# A nanobody against a carrier domain-containing protein

The target is a carrier domain-containing protein from Actinomycetes: MAQDATARTDEITEKVTSFIRERFLDGDPQGELDETTPLLEWGVLNSLNTVVLLNYVRTDLGVTVPPRKINARDLKNIRNISEMIRKIAAESAA

The starting nanobody, numbered sequentially rather than by an antibody scheme, is: QVQLVESGGGLVQPGRSLRLSCAASGYTISRGFSAWYRQAPGKQRELVASINMNGGTNYADSVKGRFTISRDNGKNTVYLQMNSLKPEDTAVYYCNVGARGYWGQGTQVTVSS

Folding the sequences together gives this model.
């Protein structure tokens, strides 16, 4: 089963998903949110909601995403967001 | 279950207009994004227009200024107003809604003299 690094990976994805579901989608009553859902095309993420999400990531996950690393490719979906967060977290631990 | 029924297609002369409708059941249009795609014979399906959950729209360059996507939340219906139609607009038009990508059966639009 998942260990320390994988457990952290699962936790990041789970927390980001839950935050987006509850904060931006009213609980996602139609069940459309998954890791590959195109958040920019859907309109879930925009310049404002991205700041709200990244503040949550800083305060709850302890990961500060520098403004220079914010781009549309990393924000495309939850999978890409989680990978961006993991990469930054790994750089900070080094 | 989600069902999408497209209508409004047909044969028209160049320069004329058509309005496509996509009536949805089992899916609430106002909470998601909706799009119109088209596929001409021998070509890949291409995005024509989209409208996101916040009402933001996007258009293919080839239709910008001529086509307008809209929705009526009370009728749970997405529309494509197609003005100044050209022969190159000839295709089967498909409604696509939701992040899970539900598709209608398509409606034929033929623009020919």
């Amino acid at each position: 089963m998942a260990q320390d690094a994988t457990a952290r990976t699962d936790e990041i994805t789970e927390k980001v998903t839950s935050f987006i579901r509850e904060r931006f989608l009213d609980g996602d009553p139609q069940g459309e949110l998954d890791e590959t859902t195109p958040l920019l095309e859907w309109g879930v993420l925009n310049s404002l909601n991205t700041v709200v999400l990244l503040n949550y990531v800083r305060t709850d996950l302890g990961v500060t995403v520098p403004p220079r690393k914010i781009n549309a490719r990393d924000l495309k979906n939850i999978r890409n967001i989680s990978e961006m967060i993991r990469k930054i977290a790994a750089e900070s631990a080094a | 279950q989600v069902q999408l029924v497209e209508s409004g297609g047909g044969l028209v002369q160049p320069g004329r207009s058509l309005r496509l409708s996509c009536a949805a059941s089992g899916y609430t249009i106002s909470r998601g994004f909706s799009a119109w795609y088209r596929q001409a014979p021998g070509k890949q399906r291409e995005l024509v227009a989209s409208i996101n959950m916040n009402g933001g729209t996007n258009y293919a360059d080839s239709v910008k200024g001529r086509f307008t996507i809209s929705r009526d939340n009370g009728k749970n219906t997405v529309y494509l107003q197609m003005n100044s139609l050209k022969p190159e607009d000839t295709a089967v038009y498909y409604c696509n809604v939701g992040a899970r990508g539900y598709w209608g059966q398509g409606t034929q639009v033929t623009v020919s003299s």

Nothing here has been measured in a laboratory; all structures and all effects on binding are a model's predictions.

## Across the binder's CDR loops

What happens with Y27T in CDR1 and R100N in CDR3? Predicted binding is much weaker than for the starting design, which serves as the template until a candidate improves on it. In the template, binder Y27 lies against target Q30 and E32 and hydrogen-bonds to E32, while binder R100 hydrogen-bonds to the target's G31 backbone. The shorter replacements may not reach this loop, but the model cannot place the candidate reliably, so its contacts are unknown.

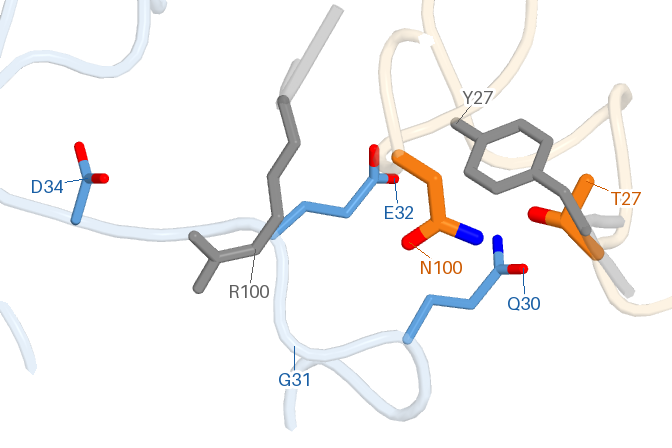
Y27T and R100N overlaid on the template's pose near target Q30, G31 and E32, with old side chains gray, new ones orange and target residues blue. Here and below, any dashes link polar atoms that lie close in one sampled model; the text follows the consensus of the predictions, so the two can differ.

How does the binder take F33L in CDR1 with N52D in CDR2? The pair is expected to reduce affinity sharply. Binder F33 rests on W42, in a target helix, and binder N52 on G43, in the loop that follows. The candidate gives up an aromatic ring and adds a negative charge near target E41. Either could matter, and no dependable complex emerges to tell us which.

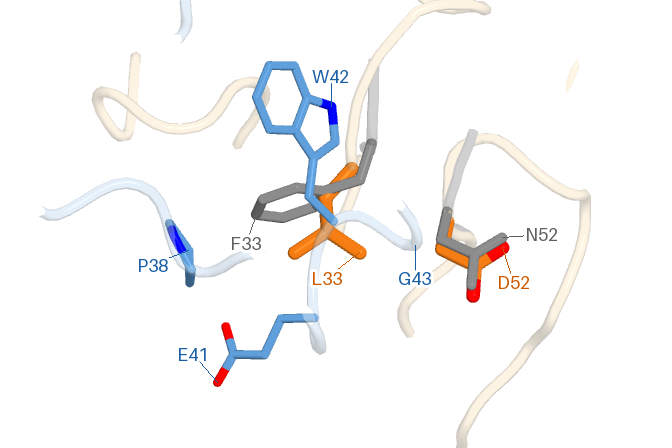
F33L and N52D beside target E41, W42 and G43.

What about R31I in CDR1 together with G98L in CDR3? Again, predicted binding is far weaker. Binder R31 forms a salt bridge with target D26, leans on P29 and hydrogen-bonds through its backbone to W42, whereas binder G98 only grazes target E32. Isoleucine cannot form that salt bridge, and leucine adds bulk where there was none. With the docking uncertain, both explanations remain open.

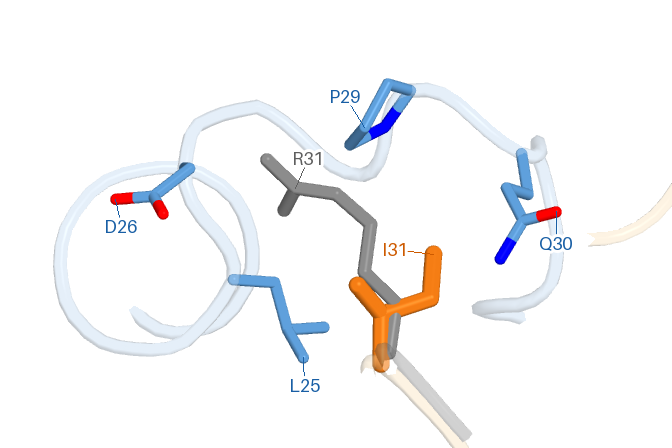
R31I superimposed on the template's pose near target L25, D26, P29 and Q30.

Suppose we combine N52L with A99Y in CDR3? A large loss of affinity is predicted, and the candidate has no clear placement. In the template, binder A99 sits against target E32 and W42, with a backbone hydrogen bond to E32. Tyrosine is much larger, but leucine also removes the polar amide beside target G43, so we cannot single out the ring.

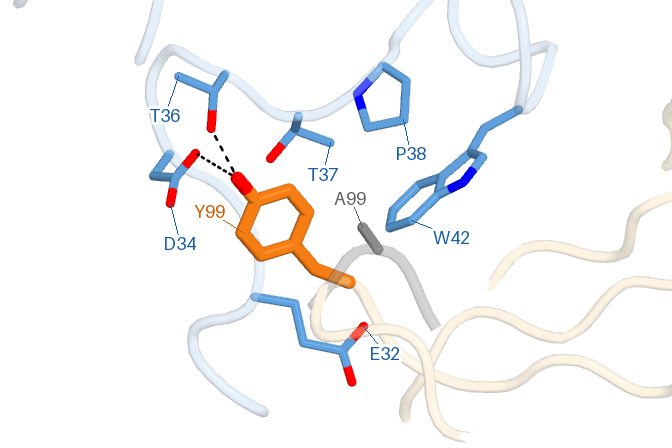
A99Y among target E32, T37, P38 and W42.

And if N52L is paired with Y27D instead? Predicted binding is still much weaker, with no trustworthy pose. Aspartate replaces the ring lying on target Q30 and E32 and may be repelled by E32. Leucine may also fit poorly against target G43, although each candidate carrying it has another possible cause.

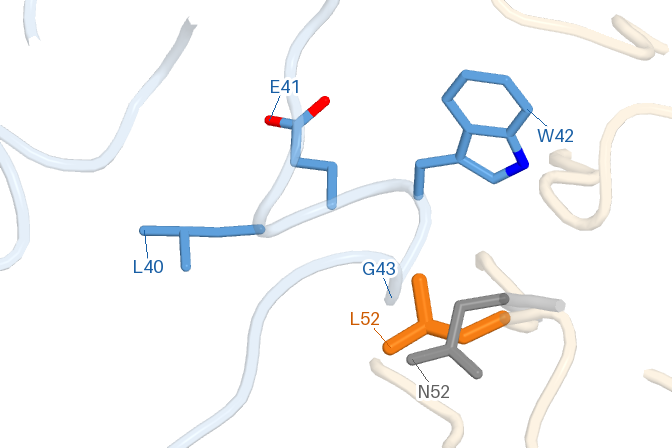
N52L laid onto the template's pose beside target E41, W42 and G43.

## Binder position 33 and the CDR1 loop

What does N52D do alongside F33I? Predicted binding is essentially unchanged, and the template stays. Binder D52 rests on target G43 as asparagine did, while binder I33 keeps the contact with target W42 and also meets E41. So position 33 need not be aromatic. This candidate differs from the F33L and N52D candidate only in having isoleucine for leucine, which suggests that side-chain shape matters here.

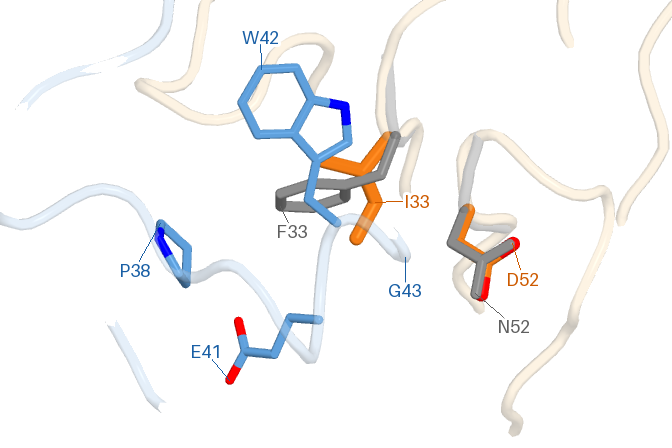
F33I and N52D next to target P38, E41, W42 and G43.

How does F33L fare with A99D? Affinity is expected to fall steeply, and the model settles on no convincing complex. Leucine again replaces the ring on target W42, while aspartate puts a negative charge where alanine touched target E32 and W42. Both the shape at 33 and repulsion from E32 are plausible causes.

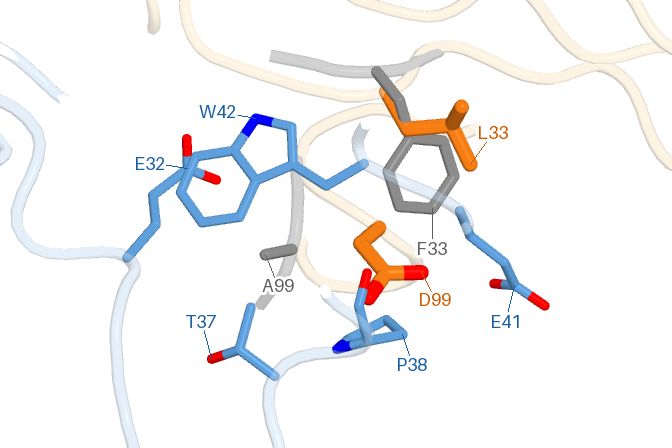
F33L and A99D overlaid on the template's pose near target E32, E41 and W42.

What follows from changing the CDR1 neighbors, Y27V and T28Q? Predicted binding is much weaker, and the binder's position is unresolved. Binder T28 hydrogen-bonds to target Q30 through its backbone, which glutamine could in principle still do. Valine has neither tyrosine's reach nor a hydroxyl for target E32, making it the likelier cause, though that is an inference.

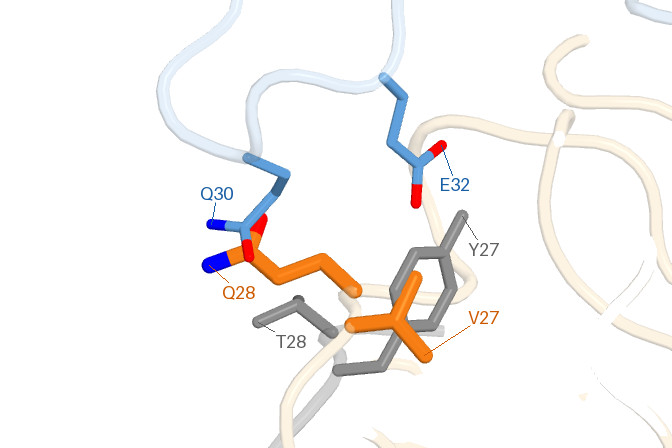
Y27V and T28Q beside target Q30 and E32.

Now what about T28I with F33K? Predicted binding is stronger, and this candidate becomes the template. Binder I28 keeps the backbone hydrogen bond to target Q30 and adds packing against that residue. Binder K33 gives up phenylalanine's contact with target W42, lying instead along E41 and forming a salt bridge with it. Lysine suits an acidic neighbor, having a flexible stem and a positive tip, but the gain belongs to the pair, since neither substitution is tested alone.

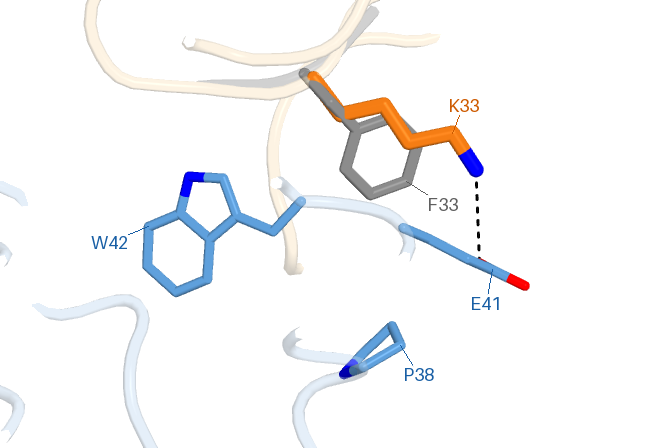
F33K near target P38, E41 and W42.

With I28 and K33 in place, what do Y27D and N54D in CDR2 bring? They are expected to reduce affinity greatly, and no reliable pose is found. Tyrosine's contacts with target Q30 and E32 are again at stake. Binder N54 hydrogen-bonds to the target's G43 backbone, and if its amide is the donor, aspartate cannot stand in. Both substitutions also add negative charge toward an acidic surface.

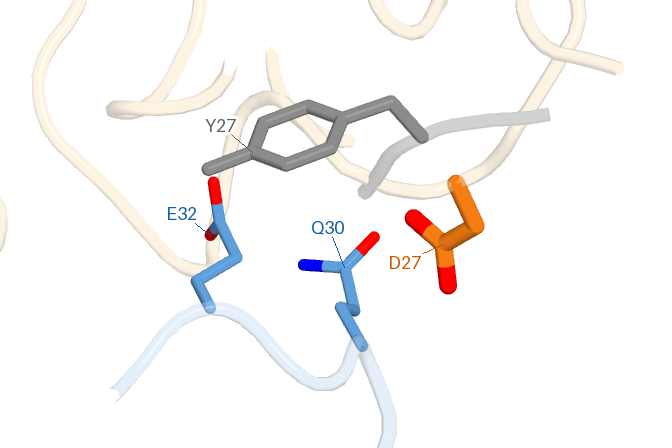
Y27D superimposed on the template's pose by target Q30 and E32.

## CDR2 and the loops beside it

What is the effect of M53F and N54T, both in CDR2? Predicted binding is weaker, so the template holds. Binder F53 does what methionine did, nestling against target L25, W42, G43 and V44 and keeping the hydrogen bond between its backbone and that of W42. Binder T54, however, loses the hydrogen bond to target G43 and merely brushes G43 and N46. That loss is the visible explanation, though the ring may also fit less well than flexible methionine.

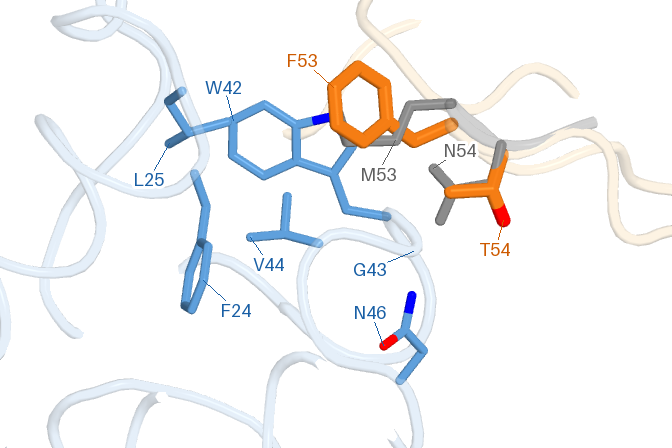
M53F and N54T among target L25, W42, G43, V44 and N46.

Next, what of N52G with G98L? The model predicts far weaker binding and cannot dock the candidate with confidence. Glycine removes the side chain that touches target G43 and may loosen CDR2. Leucine at 98, beside target E32, has now accompanied a large predicted loss twice, perhaps because CDR3 needs glycine's small size or backbone freedom there.

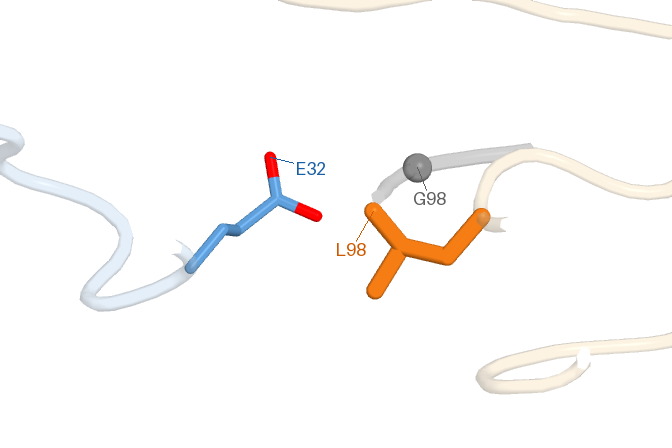
G98L laid onto the template's pose next to target E32.

How do Y27L and R31H compare with the template? Their expected affinity is much lower, and the arrangement of the complex is uncertain. Leucine offers no hydrogen bond to target E32. Histidine is shorter than arginine and mostly uncharged at neutral pH, so it is probably a poor partner for target D26.

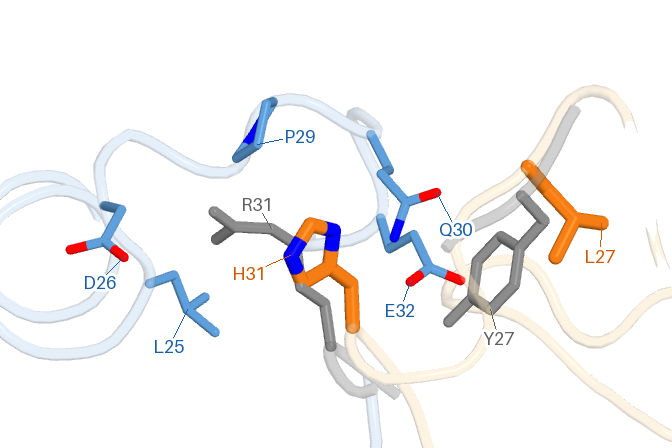
Y27L and R31H overlaid on the template's pose near target D26, P29, Q30 and E32.

What if the substitutions are Y27H and G98Y? Predicted binding drops a long way, with no credible pose. Histidine keeps a polar ring at 27 but may fall short of target E32, which tyrosine reaches. Because a bulky residue also replaces binder G98, we cannot say whether histidine alone would be tolerated.

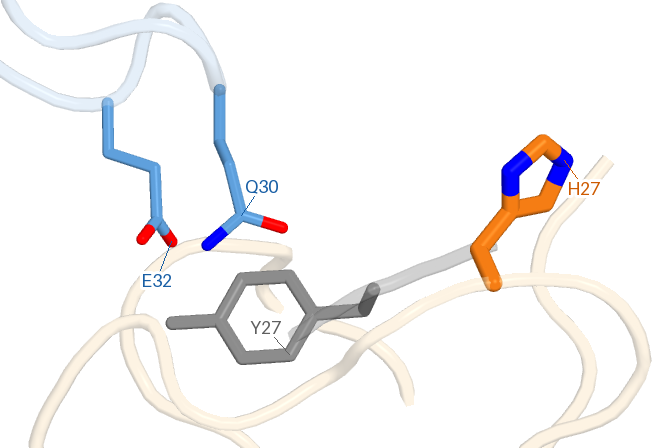
Y27H superimposed on the template's pose beside target Q30 and E32.

Where does G26L in CDR1 lead when joined by N54T? It leads to much weaker predicted binding and an unresolved complex. Binder G26 only skims target Q30, so its contacts explain little; leucine might distort the loop just before binder Y27. Threonine at 54 probably forfeits the hydrogen bond to target G43, as it did earlier.

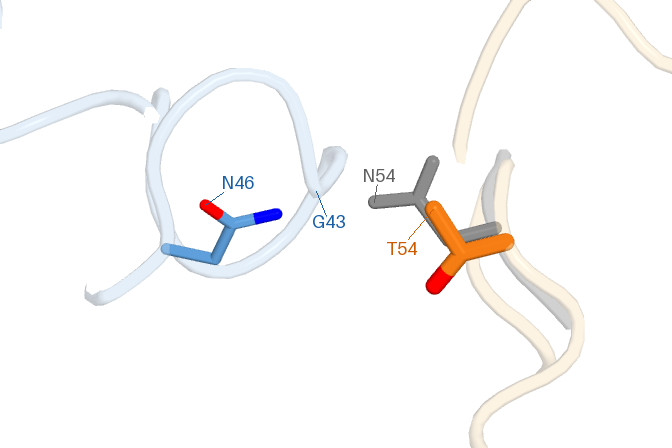
N54T laid onto the template's pose near target G43 and N46.

## Around target W42

What do R31T and G32A do to CDR1? They are expected to reduce affinity severely. Binder T31 hydrogen-bonds to target Q30, but arginine's salt bridge with D26, packing on P29 and backbone bond to W42 are gone. Binder A32 presses on target W42, which glycine hardly touched, and binder N52 now meets W42 too. Meanwhile, packing is lost between binder K33 and target E41, binder M53 and target G43, and binder A99 and target E32. The interface appears to shift, and the new contacts do not seem to compensate.

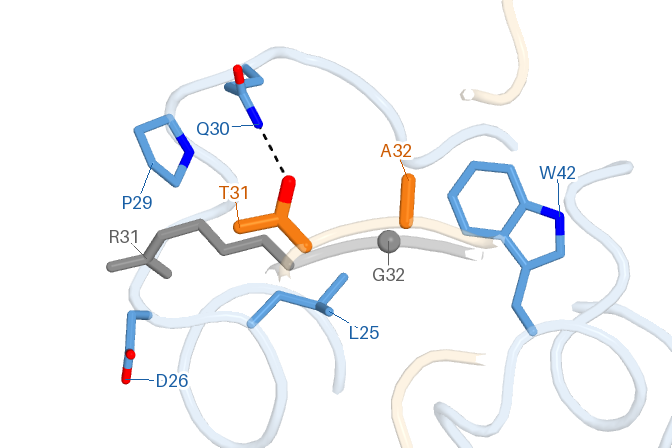
R31T and G32A near target D26, P29, Q30 and W42.

How about M53T with A99R? Predicted binding is far weaker, and the model gives no firm placement. Threonine is probably too short and polar to cover target L25, W42, G43 and V44 as methionine does. Arginine might seem a natural partner for target E32, but any such benefit is not evident in this combination.

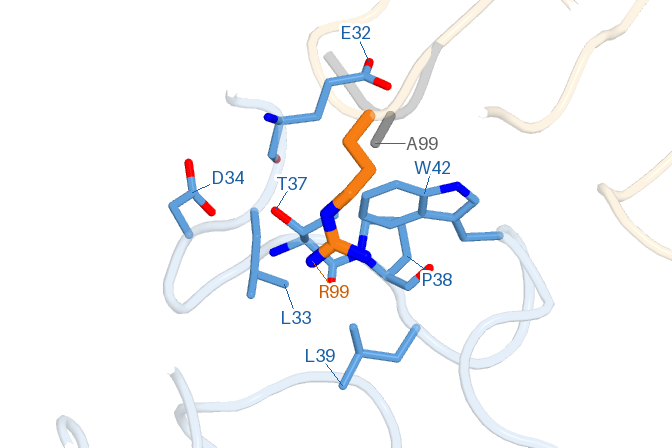
A99R overlaid on the template's pose among target E32, T37, P38 and W42.

And what comes of A99F with R100K in CDR3? The pair is expected to enhance affinity, and it becomes the template. Binder F99 keeps the backbone hydrogen bond to target E32 and trades packing on E32 for a broad contact with T37, P38, E41 and W42. Binder K100 preserves arginine's positive charge and its hydrogen bond to the target's G31 backbone. The ring's wider coverage is the likely source of the gain, though it is not isolated. The earlier loss with the similar A99Y may reflect its hydroxyl, the accompanying N52L or the different template.

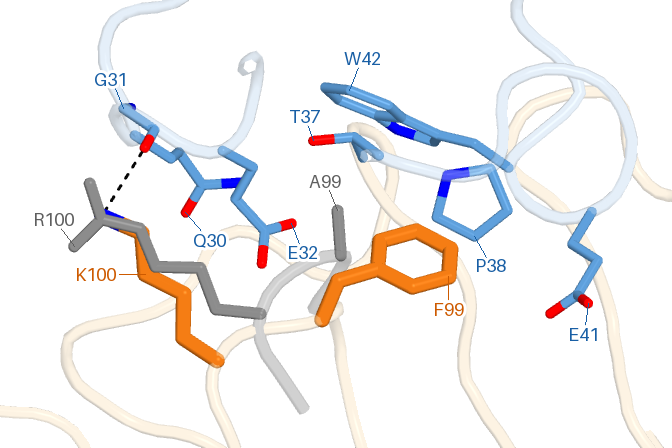
A99F and R100K beside target G31, E32, T37, P38, E41 and W42.

## The interface as a whole

The best design carries T28I, F33K, A99F and R100K. Its predicted binding is much stronger than the starting design's, with moderate confidence in the modelled interface. Its sequence is: QVQLVESGGGLVQPGRSLRLSCAASGYIISRGKSAWYRQAPGKQRELVASINMNGGTNYADSVKGRFTISRDNGKNTVYLQMNSLKPEDTAVYYCNVGFKGYWGQGTQVTVSS

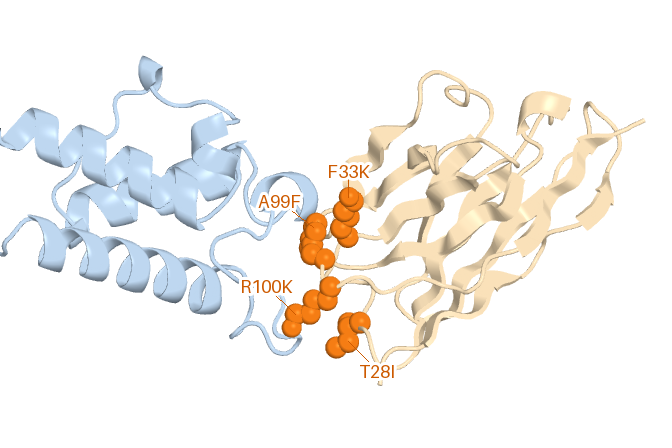
The final complex, with the target pale blue, the binder pale orange and the side chains that differ from the start as orange spheres.

What does this target want from a binder? Since substitutions always come in pairs, most individual preferences are inferences. Around target W42, the predictions favor nonpolar cover: methionine at binder 53, extending to target L25 and V44, and phenylalanine at binder 99, extending to target T37 and P38. For the acidic residues they favor long, positive side chains, with binder R31 meeting target D26 and binder K33 meeting target E41.

Along the target loop from Q30 to E32, they favor tyrosine at binder 27 for packing and hydrogen bonding, isoleucine at 28, and lysine or arginine at 100. Beside target G43, they favor the hydrogen-bonding amide of binder N54 and a small polar residue at 52, where aspartate is tolerated alongside I33.

On the binder, the predictions argue against replacing Y27, R31 or N54, against leucine at 33 or 52, against threonine at 53 or a charged residue at 99, and against enlarging the glycines at 26, 32 and 98.